# An antibody against the sheet face of an HMA domain

The surface this binder covers is mostly β-sheet, along with nearby loops and the target's C-terminal tail. Exposed leucines and valines lie there among charged side chains. The target is an HMA domain-containing protein from Sulfodiicoccus acidiphilus, and the binder is an antibody Fv with a heavy chain (HC) and a light chain (LC).

Target sequence: MSEFRAELTVTDVTCDRCARRVEEALKSLEGVREVKVELLPSGRALVSLSLTRELGEDLIREALRNASAGTRHNYTILHYTVVG

Starting binder: VH: QVQLTESGPGLVAPSQSLSITCTVSGFSLSKANVHWVRQPPGKGLEWLVVILYNDSKLYNSALKSRLSISKDNSKSQVFLKMNSLQTDDTAMYYCARIGFETYWGQGTTLTVSS VL: DIELTQSPATLSVTPGDSVSLSCRASQSYDGVVHWYQQKSHESPRLLIKYTDVLESGIPSRFSGSGSGTDFTLSINSVETEDFGMYFCQQYYKNILTFGGGTKLEIK

Folding the sequences together gives this model.
Amino acid sequence: MSEFRAELTVTDVTCDRCARRVEEALKSLEGVREVKVELLPSGRALVSLSLTRELGEDLIREALRNASAGTRHNYTILHYTVVG
Amino acid sequence: QVQLTESGPGLVAPSQSLSITCTVSGFSLSKANVHWVRQPPGKGLEWLVVILYNDSKLYNSALKSRLSISKDNSKSQVFLKMNSLQTDDTAMYYCARIGFETYWGQGTTLTVSS
Amino acid sequence: DIELTQSPATLSVTPGDSVSLSCRASQSYDGVVHWYQQKSHESPRLLIKYTDVLESGIPSRFSGSGSGTDFTLSINSVETEDFGMYFCQQYYKNILTFGGGTKLEIK
């Protein structure tokens, strides 16, 4: 089975609840198998994705925007790359 | 173990073409993005090009007209070609996998001299 | 295009001194930078990733900080093995940008 990996840095992910919101939002996208969220000291998160198909950055941005809606947070992407 | 190794001609005359091969082990090129970066003697690092896991390519805009990149997934090799070499193309040339984990090759020296 | 400006170009210190190296991005004030060390005749060695995350195997005297457009690599109590070149680097939409470097040399 073909599998892709992606990584991104997400702003304003400051606690375990933020990390869970991000994980749940991204895991709900079609083609996402696994999501790993690592909180960084700067109040950001490093997010690793296992994918069954390529996903566009815009789809991920929309999911993060929706996950932060109604909260005091704003989850945005600083970088996005696909790695092996 | 992840490893990248560059091999190239060493010495090339001006106006000729450079061909450098990056041979990788410990990962699949169909699942990785591989960059080329050069460093002229005593100077900084200059990004040249990337070939993505899906064969898409992005080039340093200043060098795009002279660069091409390709790969052979079955041979675990990435190929860089640069046309119309001049003496200021003399540099150490590196291939690198950059992302979650960062790995650089040892580099190969290219000297462009008549 | 993103440009990374490193300062100073050369920093002369005595072992035991603590130093800070600056990297300024022309834009992307919410971005991250990565820091590399390069000794003579060697490939670049990653020290700090994502602005402030120490790479495995790197001594704890190295640290990174910053946000917006201003980023700093700090070395607490420089050791003789630390002399060499230091580069900052940004990754944006699969494109790499490197700073011009700071040479750390013995006074």
């Amino acid at each position: 089975m073909s599998e892709f990996r992606a990584e991104l840095t997400v702003t304003d992910v400051t606690c375990d609840r933020c990390a869970r919101r991000v994980e749940e939002a991204l895991k709900s996208l079609e083609g996402v198998r696994e999501v790993k969220v690592e909180l960084l000291p700067s109040g950001r998160a490093l997010v690793s994705l296992s994918l069954t198909r390529e996903l566009g950055e815009d789809l991920i941005r929309e999911a993060l925007r929706n996950a932060s809606a109604g909260t005091r947070h704003n989850y945005t992407i600083l970088h996005y790359t696909v790695v092996g | 173990q992840v490893q990248l190794t560059e091999s190239g001609p060493g010495l090339v005359a001006p106006s000729q073409s450079l061909s450098i091969t990056c041979t990788v082990s410990g990962f699949s090129l169909s699942k990785a993005n591989v960059h080329w970066v050069r460093q002229p003697p005593g100077k900084g690092l200059e990004w040249l090009v990337v070939i993505l896991y899906n064969d898409s390519k992005l080039y340093n805009s200043a060098l795009k007209s002279r660069l091409s990149i390709s790969k052979d997934n079955s041979k675990s090799q990435v190929f860089l070609k640069m046309n119309s070499l001049q003496t200021d193309d003399t540099a150490m040339y590196y291939c690198a996998r950059i992302g979650f984990e960062t790995y650089w090759g040892q580099g190969t020296t290219l000297t462009v001299s008549s | 295009d993103i440009e990374l400006t490193q300062s100073p170009a050369t920093l002369s210190v005595t072992p035991g001194d603590s130093v800070s190296l600056s990297c300024r991005a022309s834009q992307s004030y919410d971005g991250v930078v990565h820091w590399y060390q390069q000794k003579s005749h060697e490939s670049p060695r990653l020290l700090i990733k994502y602005t402030d995350v120490l790479e495995s195997g790197i001594p704890s005297r190295f640290s990174g900080s910053g946000s917006g457009t201003d980023f700093t690599l700090s070395i607490n109590s420089v050791e003789t093995e630390d002399f060499g070149m230091y580069f900052c680097q940004q990754y944006y939409k699969n494109i790499l940008t490197f700073g011009g470097g700071t040479k750390l040399e013995i006074k």

All structures and mutation effects here come from computational prediction, and none is measured. Numbering runs sequentially along each chain rather than by an antibody scheme. Each mutant is compared with the parent sequence, meaning the best design so far.

## The C-terminal strand and the LC CDR3 loop

Q: Does HC N33H confer improved recognition of the target?

A: No, predicted recognition worsens. HC Asn33, in CDR1, only grazes target Thr81, Val82 and Val83. With histidine there, the binder cannot be placed reliably, so there are no new contacts to explain the loss.

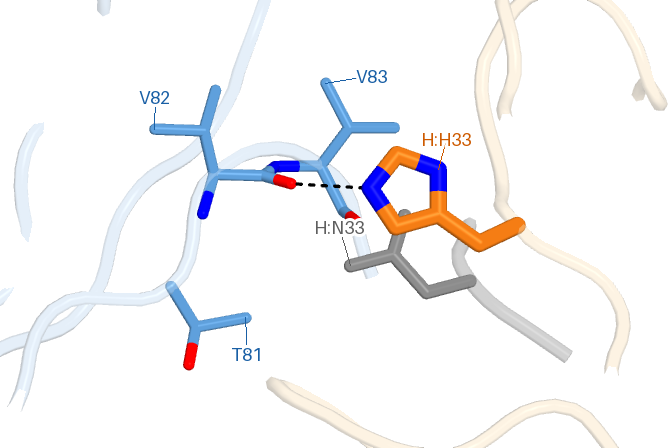
HC N33H is shown near target Thr81, Val82 and Val83, with the old side chain gray, the new one orange and target residues blue. Here and below, any dashes link polar atoms that lie close in one sampled model; a bond that most other predictions lack is treated as absent in the text.

Q: Is the effect of LC Y92R on affinity enhancing, neutral or detrimental?

A: Enhancing, by prediction. Neither tyrosine nor arginine at this CDR3 position keeps a steady hold on the target, so direct contacts do not account for the gain. LC Y92R joins the parent sequence.

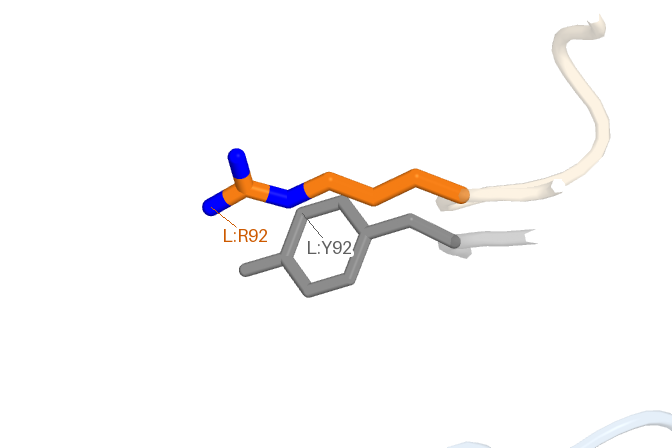
LC Y92R is shown with no target residue close enough to draw.

Q: With LC Arg92 in place, does HC N33H make this antibody a weaker binder?

A: No, predicted binding is about unchanged. Asparagine brushes target Val82 and Val83, whereas histidine rests against Val83. The same mutation can evidently fare differently in another background. The parent sequence keeps asparagine.

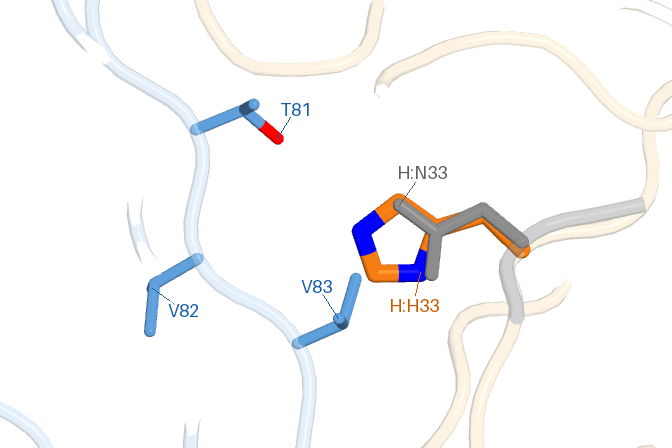
HC N33H is shown beside target Thr81, Val82 and Val83.

Q: Does HC N33F improve recognition of the target?

A: No, modelled recognition worsens. Phenylalanine turns a light touch into packing against target Val82, and its backbone hydrogen-bonds to that of target Gly84. HC Arg97 also bonds to that backbone, and HC Phe100 reaches target Ser48. However, HC Tyr53 loses its packing with target Val83 and Gly84, as does HC Phe100 with target Thr81. The ring may win its contacts at its neighbours' expense.

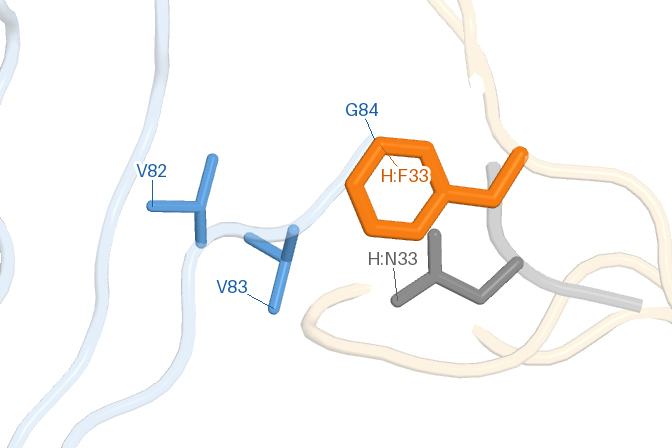
HC N33F is shown with target Val82, Val83 and Gly84.

Q: How should HC S30T/K31S be classified: enhancing, neutral or detrimental?

A: Detrimental to predicted affinity. In CDR1, HC position 30 skims target Gly84 as either serine or threonine. HC Lys31 lies against that terminal glycine, while the shorter serine hardly reaches it or target Val83. Lost packing may contribute, but the two mutations are not tested apart.

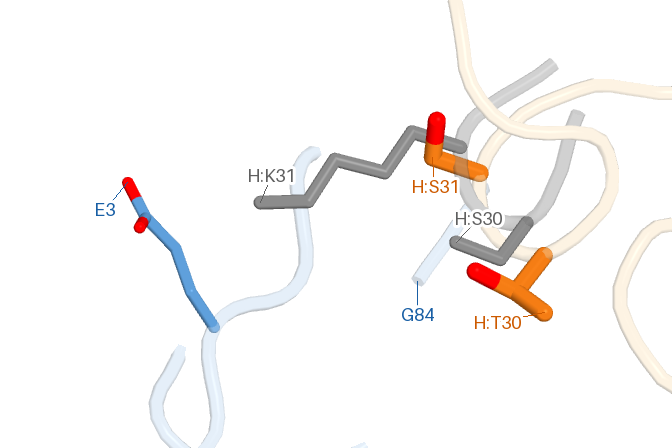
HC S30T/K31S is shown with target Glu3 and Gly84.

Q: Does HC S30N weaken binding to the target?

A: No, computed binding stays about the same. Both small polar side chains make only glancing contact with target Gly84, as befits a position on the rim. The mutation is not kept.

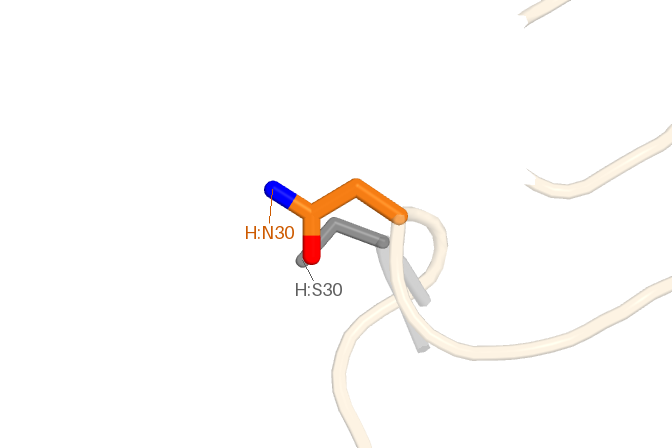
HC S30N is shown without target residues, none being near enough to draw.

Q: Does HC N33P confer better recognition?

A: No, predicted recognition worsens sharply. Asparagine's faint contacts with target Val82 and Val83 give way to a complex too uncertain to interpret. Proline restricts the backbone and lacks an amide hydrogen, so it may disturb the shape of HC CDR1.

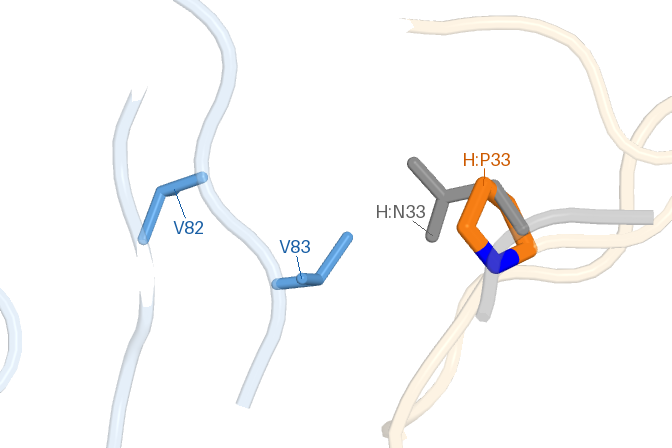
HC N33P is laid onto the parent sequence's pose beside target Val82 and Val83.

## Across the face of the sheet

Q: Is LC G31N enhancing, neutral or detrimental?

A: Detrimental to modelled affinity. LC Gly31, in CDR1, sits just within reach of target Leu78, and asparagine adds only a faint touch on target His79. These contacts explain little, though the loop may need glycine's small size or flexibility.

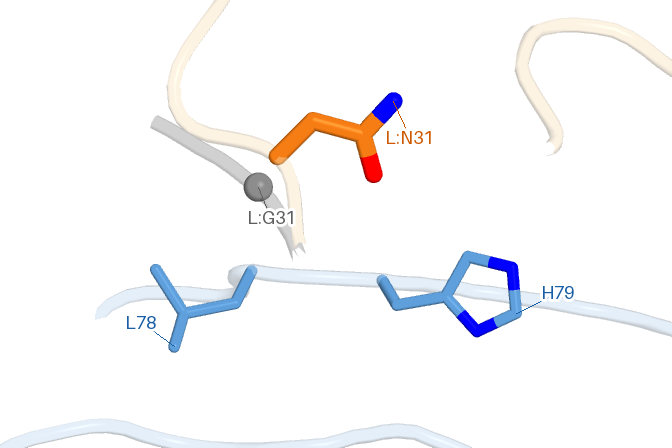
LC G31N is shown near target Leu78 and His79.

Q: Does HC S30D/F100K make this a weaker binder?

A: Yes, it is predicted to be weaker. HC position 30 still only grazes target Gly84. In CDR3, HC Phe100 spreads over target Arg5, Ala6, Glu7, Thr81, Val82 and Val83. Lysine instead lies against target Glu7 and Leu46, with a hydrogen bond from its backbone to Glu7. HC Asn33 gains a bond to the backbone of target Val82, while LC Tyr50 stops packing against target Glu7. Reduced coverage is a plausible cause, although the aspartate may share the blame.

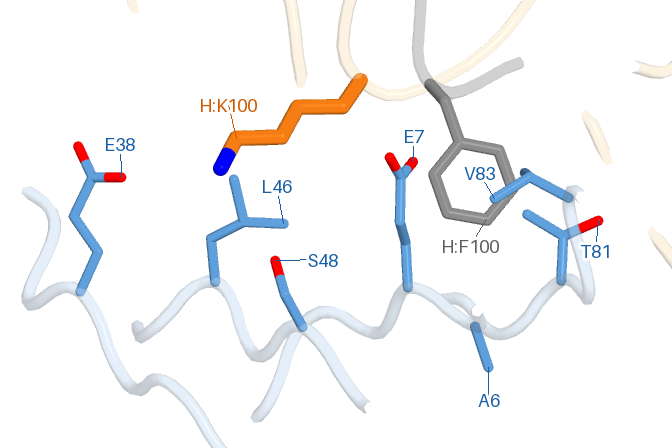
HC F100K is shown among target residues including Glu7, Leu46, Thr81 and Val83.

Q: Does LC Y50P confer improved recognition of the target?

A: No, computed recognition is far worse. LC Tyr50, in CDR2, hydrogen-bonds to target Glu7 and nestles against target Glu7, Leu46 and His79, while its backbone bonds to target Arg44. The proline mutant yields no trustworthy placement. Losing both ring and hydroxyl probably removes an anchor, and proline may also bend the loop.

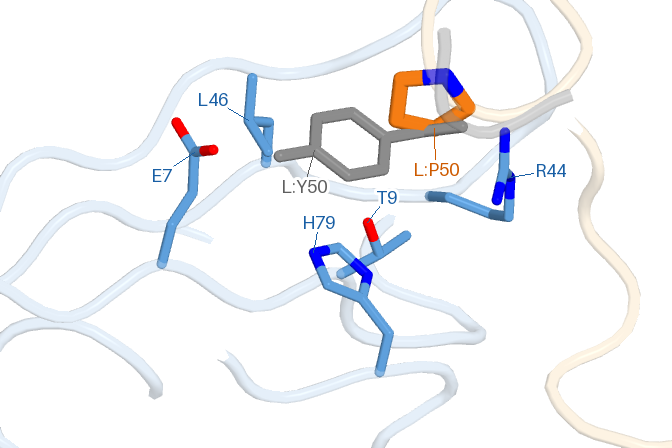
LC Y50P is laid onto the parent sequence's pose near target Glu7, Arg44, Leu46 and His79.

## The Ser42 loop and neighbouring strands

Q: What is the effect of LC D52E on affinity: enhancing, neutral or detrimental?

A: Strongly enhancing, by prediction. LC Asp52, in CDR2, already hydrogen-bonds to target Ser42 and forms a salt bridge with target Arg44. Glutamate keeps both, adding a bond to the backbone of target Ser42 and packing against target Leu40. Target Arg44 also trades its bond to the backbone of LC Tyr50 for one to framework LC Gly66. One extra methylene appears to let the same charge fit this loop better. LC D52E joins the parent sequence.

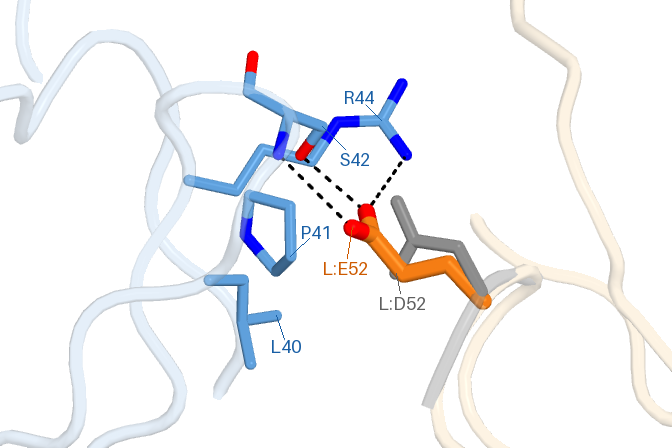
LC D52E is shown with target Leu40, Pro41, Ser42 and Arg44.

Q: Does LC D30I/G31H weaken binding?

A: Yes, expected binding is much weaker. Both CDR1 positions remain at the fringe of target Leu78, and LC position 30 loses its slight touch on target Ile77. Elsewhere, gains include a salt bridge from LC Lys49 to target Glu7, but HC Tyr53 and HC Phe100 lose packing with target Val83 and Thr81, respectively. Such distant changes suggest a shifted binder, though neither mutation can be singled out.

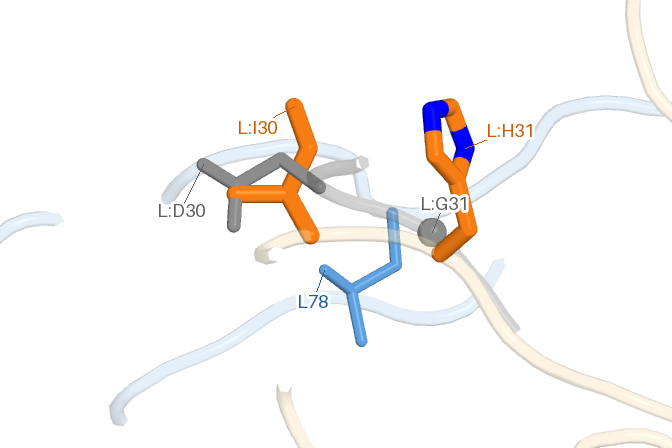
LC D30I/G31H is shown beside target Leu78.

Q: Does LC Y50R improve recognition?

A: No, predicted recognition worsens. Arginine replaces tyrosine's hydrogen bond to target Glu7 with a salt bridge, bonds to the backbone of target Leu8 and still lies against target Leu46 and His79. Some packing is gained elsewhere, but HC Glu101 loses its salt bridge with target Arg5, and LC Glu52 its bond to the backbone of target Ser42. An attractive local charge pair seems to come at a cost to the wider fit.

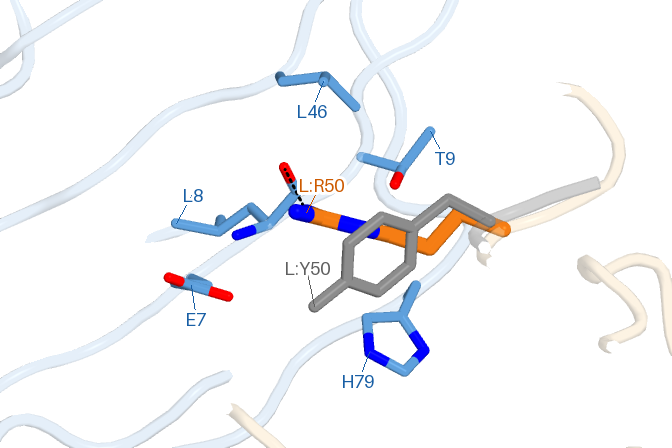
LC Y50R is shown with target Glu7, Leu8, Thr9, Leu46 and His79.

## Around His79 and Arg5

Q: Is HC K31S with LC Y91D enhancing, neutral or detrimental?

A: Enhancing for computed affinity. The HC serine gives up lysine's packing and hydrogen bond with target Gly84. In CDR3, LC Tyr91 only brushes target Thr81, whereas aspartate sits against target His79 and hydrogen-bonds to it. That new polar pairing is the likelier source of the gain, but neither mutation is tested alone. Both enter the parent sequence.

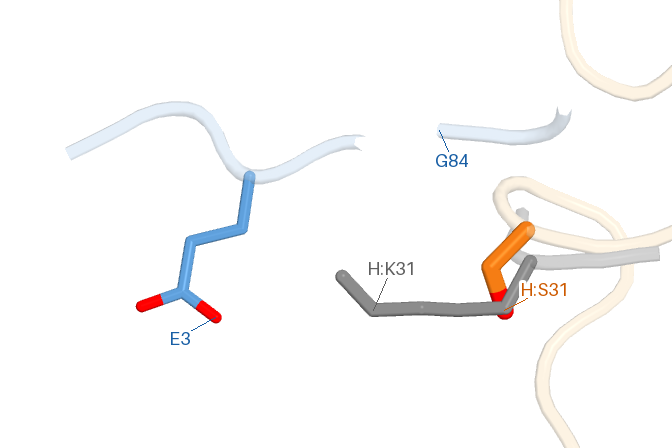
HC K31S is shown with target Glu3 and Gly84.

Q: Does HC F100E make this a weaker binder of the target?

A: No, it is predicted to be a stronger one. Glutamate covers less than phenylalanine, but stays against target Arg5, Glu7 and Val83 and forms a salt bridge with Arg5. That attraction may outweigh repulsion from target Glu7. HC Asn33 and LC Asn94 gain hydrogen bonds to the backbone of target Val82, and LC Asp91 swaps packing against target His79 for a bond from its own backbone. HC Tyr53 loses its bond to target Glu54 and its packing with target Val83. HC F100E is carried forward.

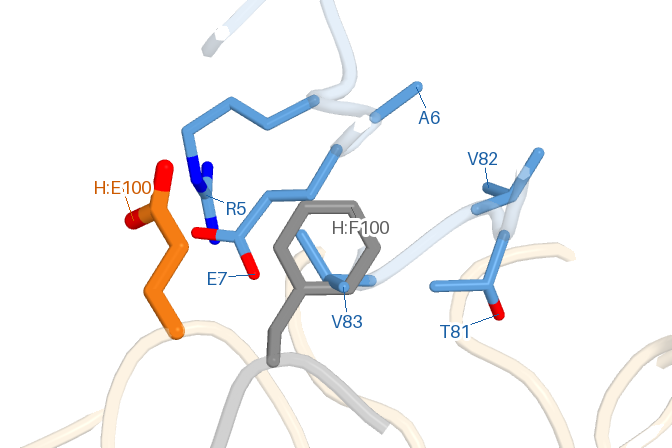
HC F100E is shown among target residues including Arg5, Glu7 and Val83.

Q: Does HC E100W confer improved recognition?

A: No, modelled recognition worsens greatly. Tryptophan also lies against target Arg5, Glu7 and Val83, but cannot form the salt bridge. HC Tyr53 regains its bond to target Glu54, while LC Asp30 loses packing with target Leu78. The missing charge probably matters, and the large ring may also fit poorly.

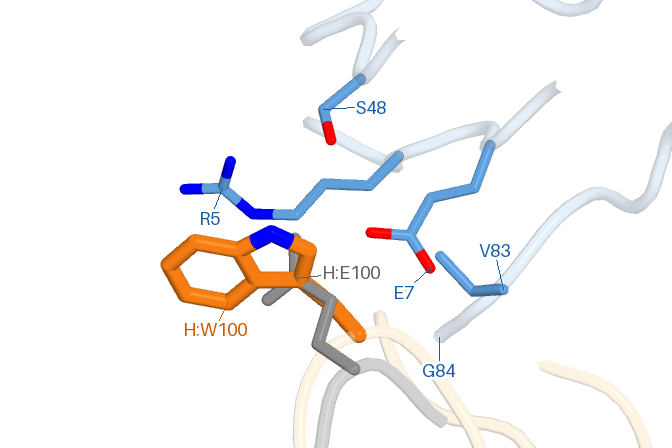
HC E100W is shown with target Arg5, Glu7, Ser48, Val83 and Gly84.

## The whole interface

The best design combines HC K31S/F100E with LC D52E/Y91D/Y92R. It is predicted to bind far better than the starting antibody, and its interface is modelled with confidence.

Final binder: VH: QVQLTESGPGLVAPSQSLSITCTVSGFSLSSANVHWVRQPPGKGLEWLVVILYNDSKLYNSALKSRLSISKDNSKSQVFLKMNSLQTDDTAMYYCARIGEETYWGQGTTLTVSS VL: DIELTQSPATLSVTPGDSVSLSCRASQSYDGVVHWYQQKSHESPRLLIKYTEVLESGIPSRFSGSGSGTDFTLSINSVETEDFGMYFCQQDRKNILTFGGGTKLEIK

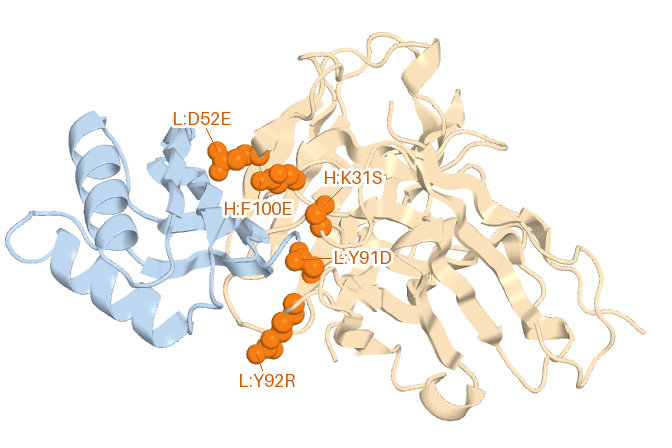
The final complex is shown with the target pale blue, the binder pale orange and side chains that differ from the start as orange spheres.

The predictions favor acidic side chains that reach the target's arginines: HC Glu100 for Arg5, and LC Glu52 for Arg44 and the adjoining loop. They prefer tyrosine at LC position 50, where it combines a hydrogen bond to target Glu7 with packing on the sheet. LC Asp91, favored together with HC Ser31, offers a polar partner to target His79 and Thr81.

Around these, HC Asn33 and LC Asn94 bond to the backbone of target Val82. HC Tyr53 covers target Phe4 and Val82, LC Val32 covers target Leu78, and LC Val53 covers target Leu40, though these packing positions are never varied. LC Arg92 is favored without any steady contact.

The predictions argue against proline at HC position 33 or LC position 50, phenylalanine at the former and arginine at the latter. They also disfavor tryptophan at HC position 100 and both mutants that replace LC Gly31. On this surface, a new contact is best weighed against what the rest of the interface gives up.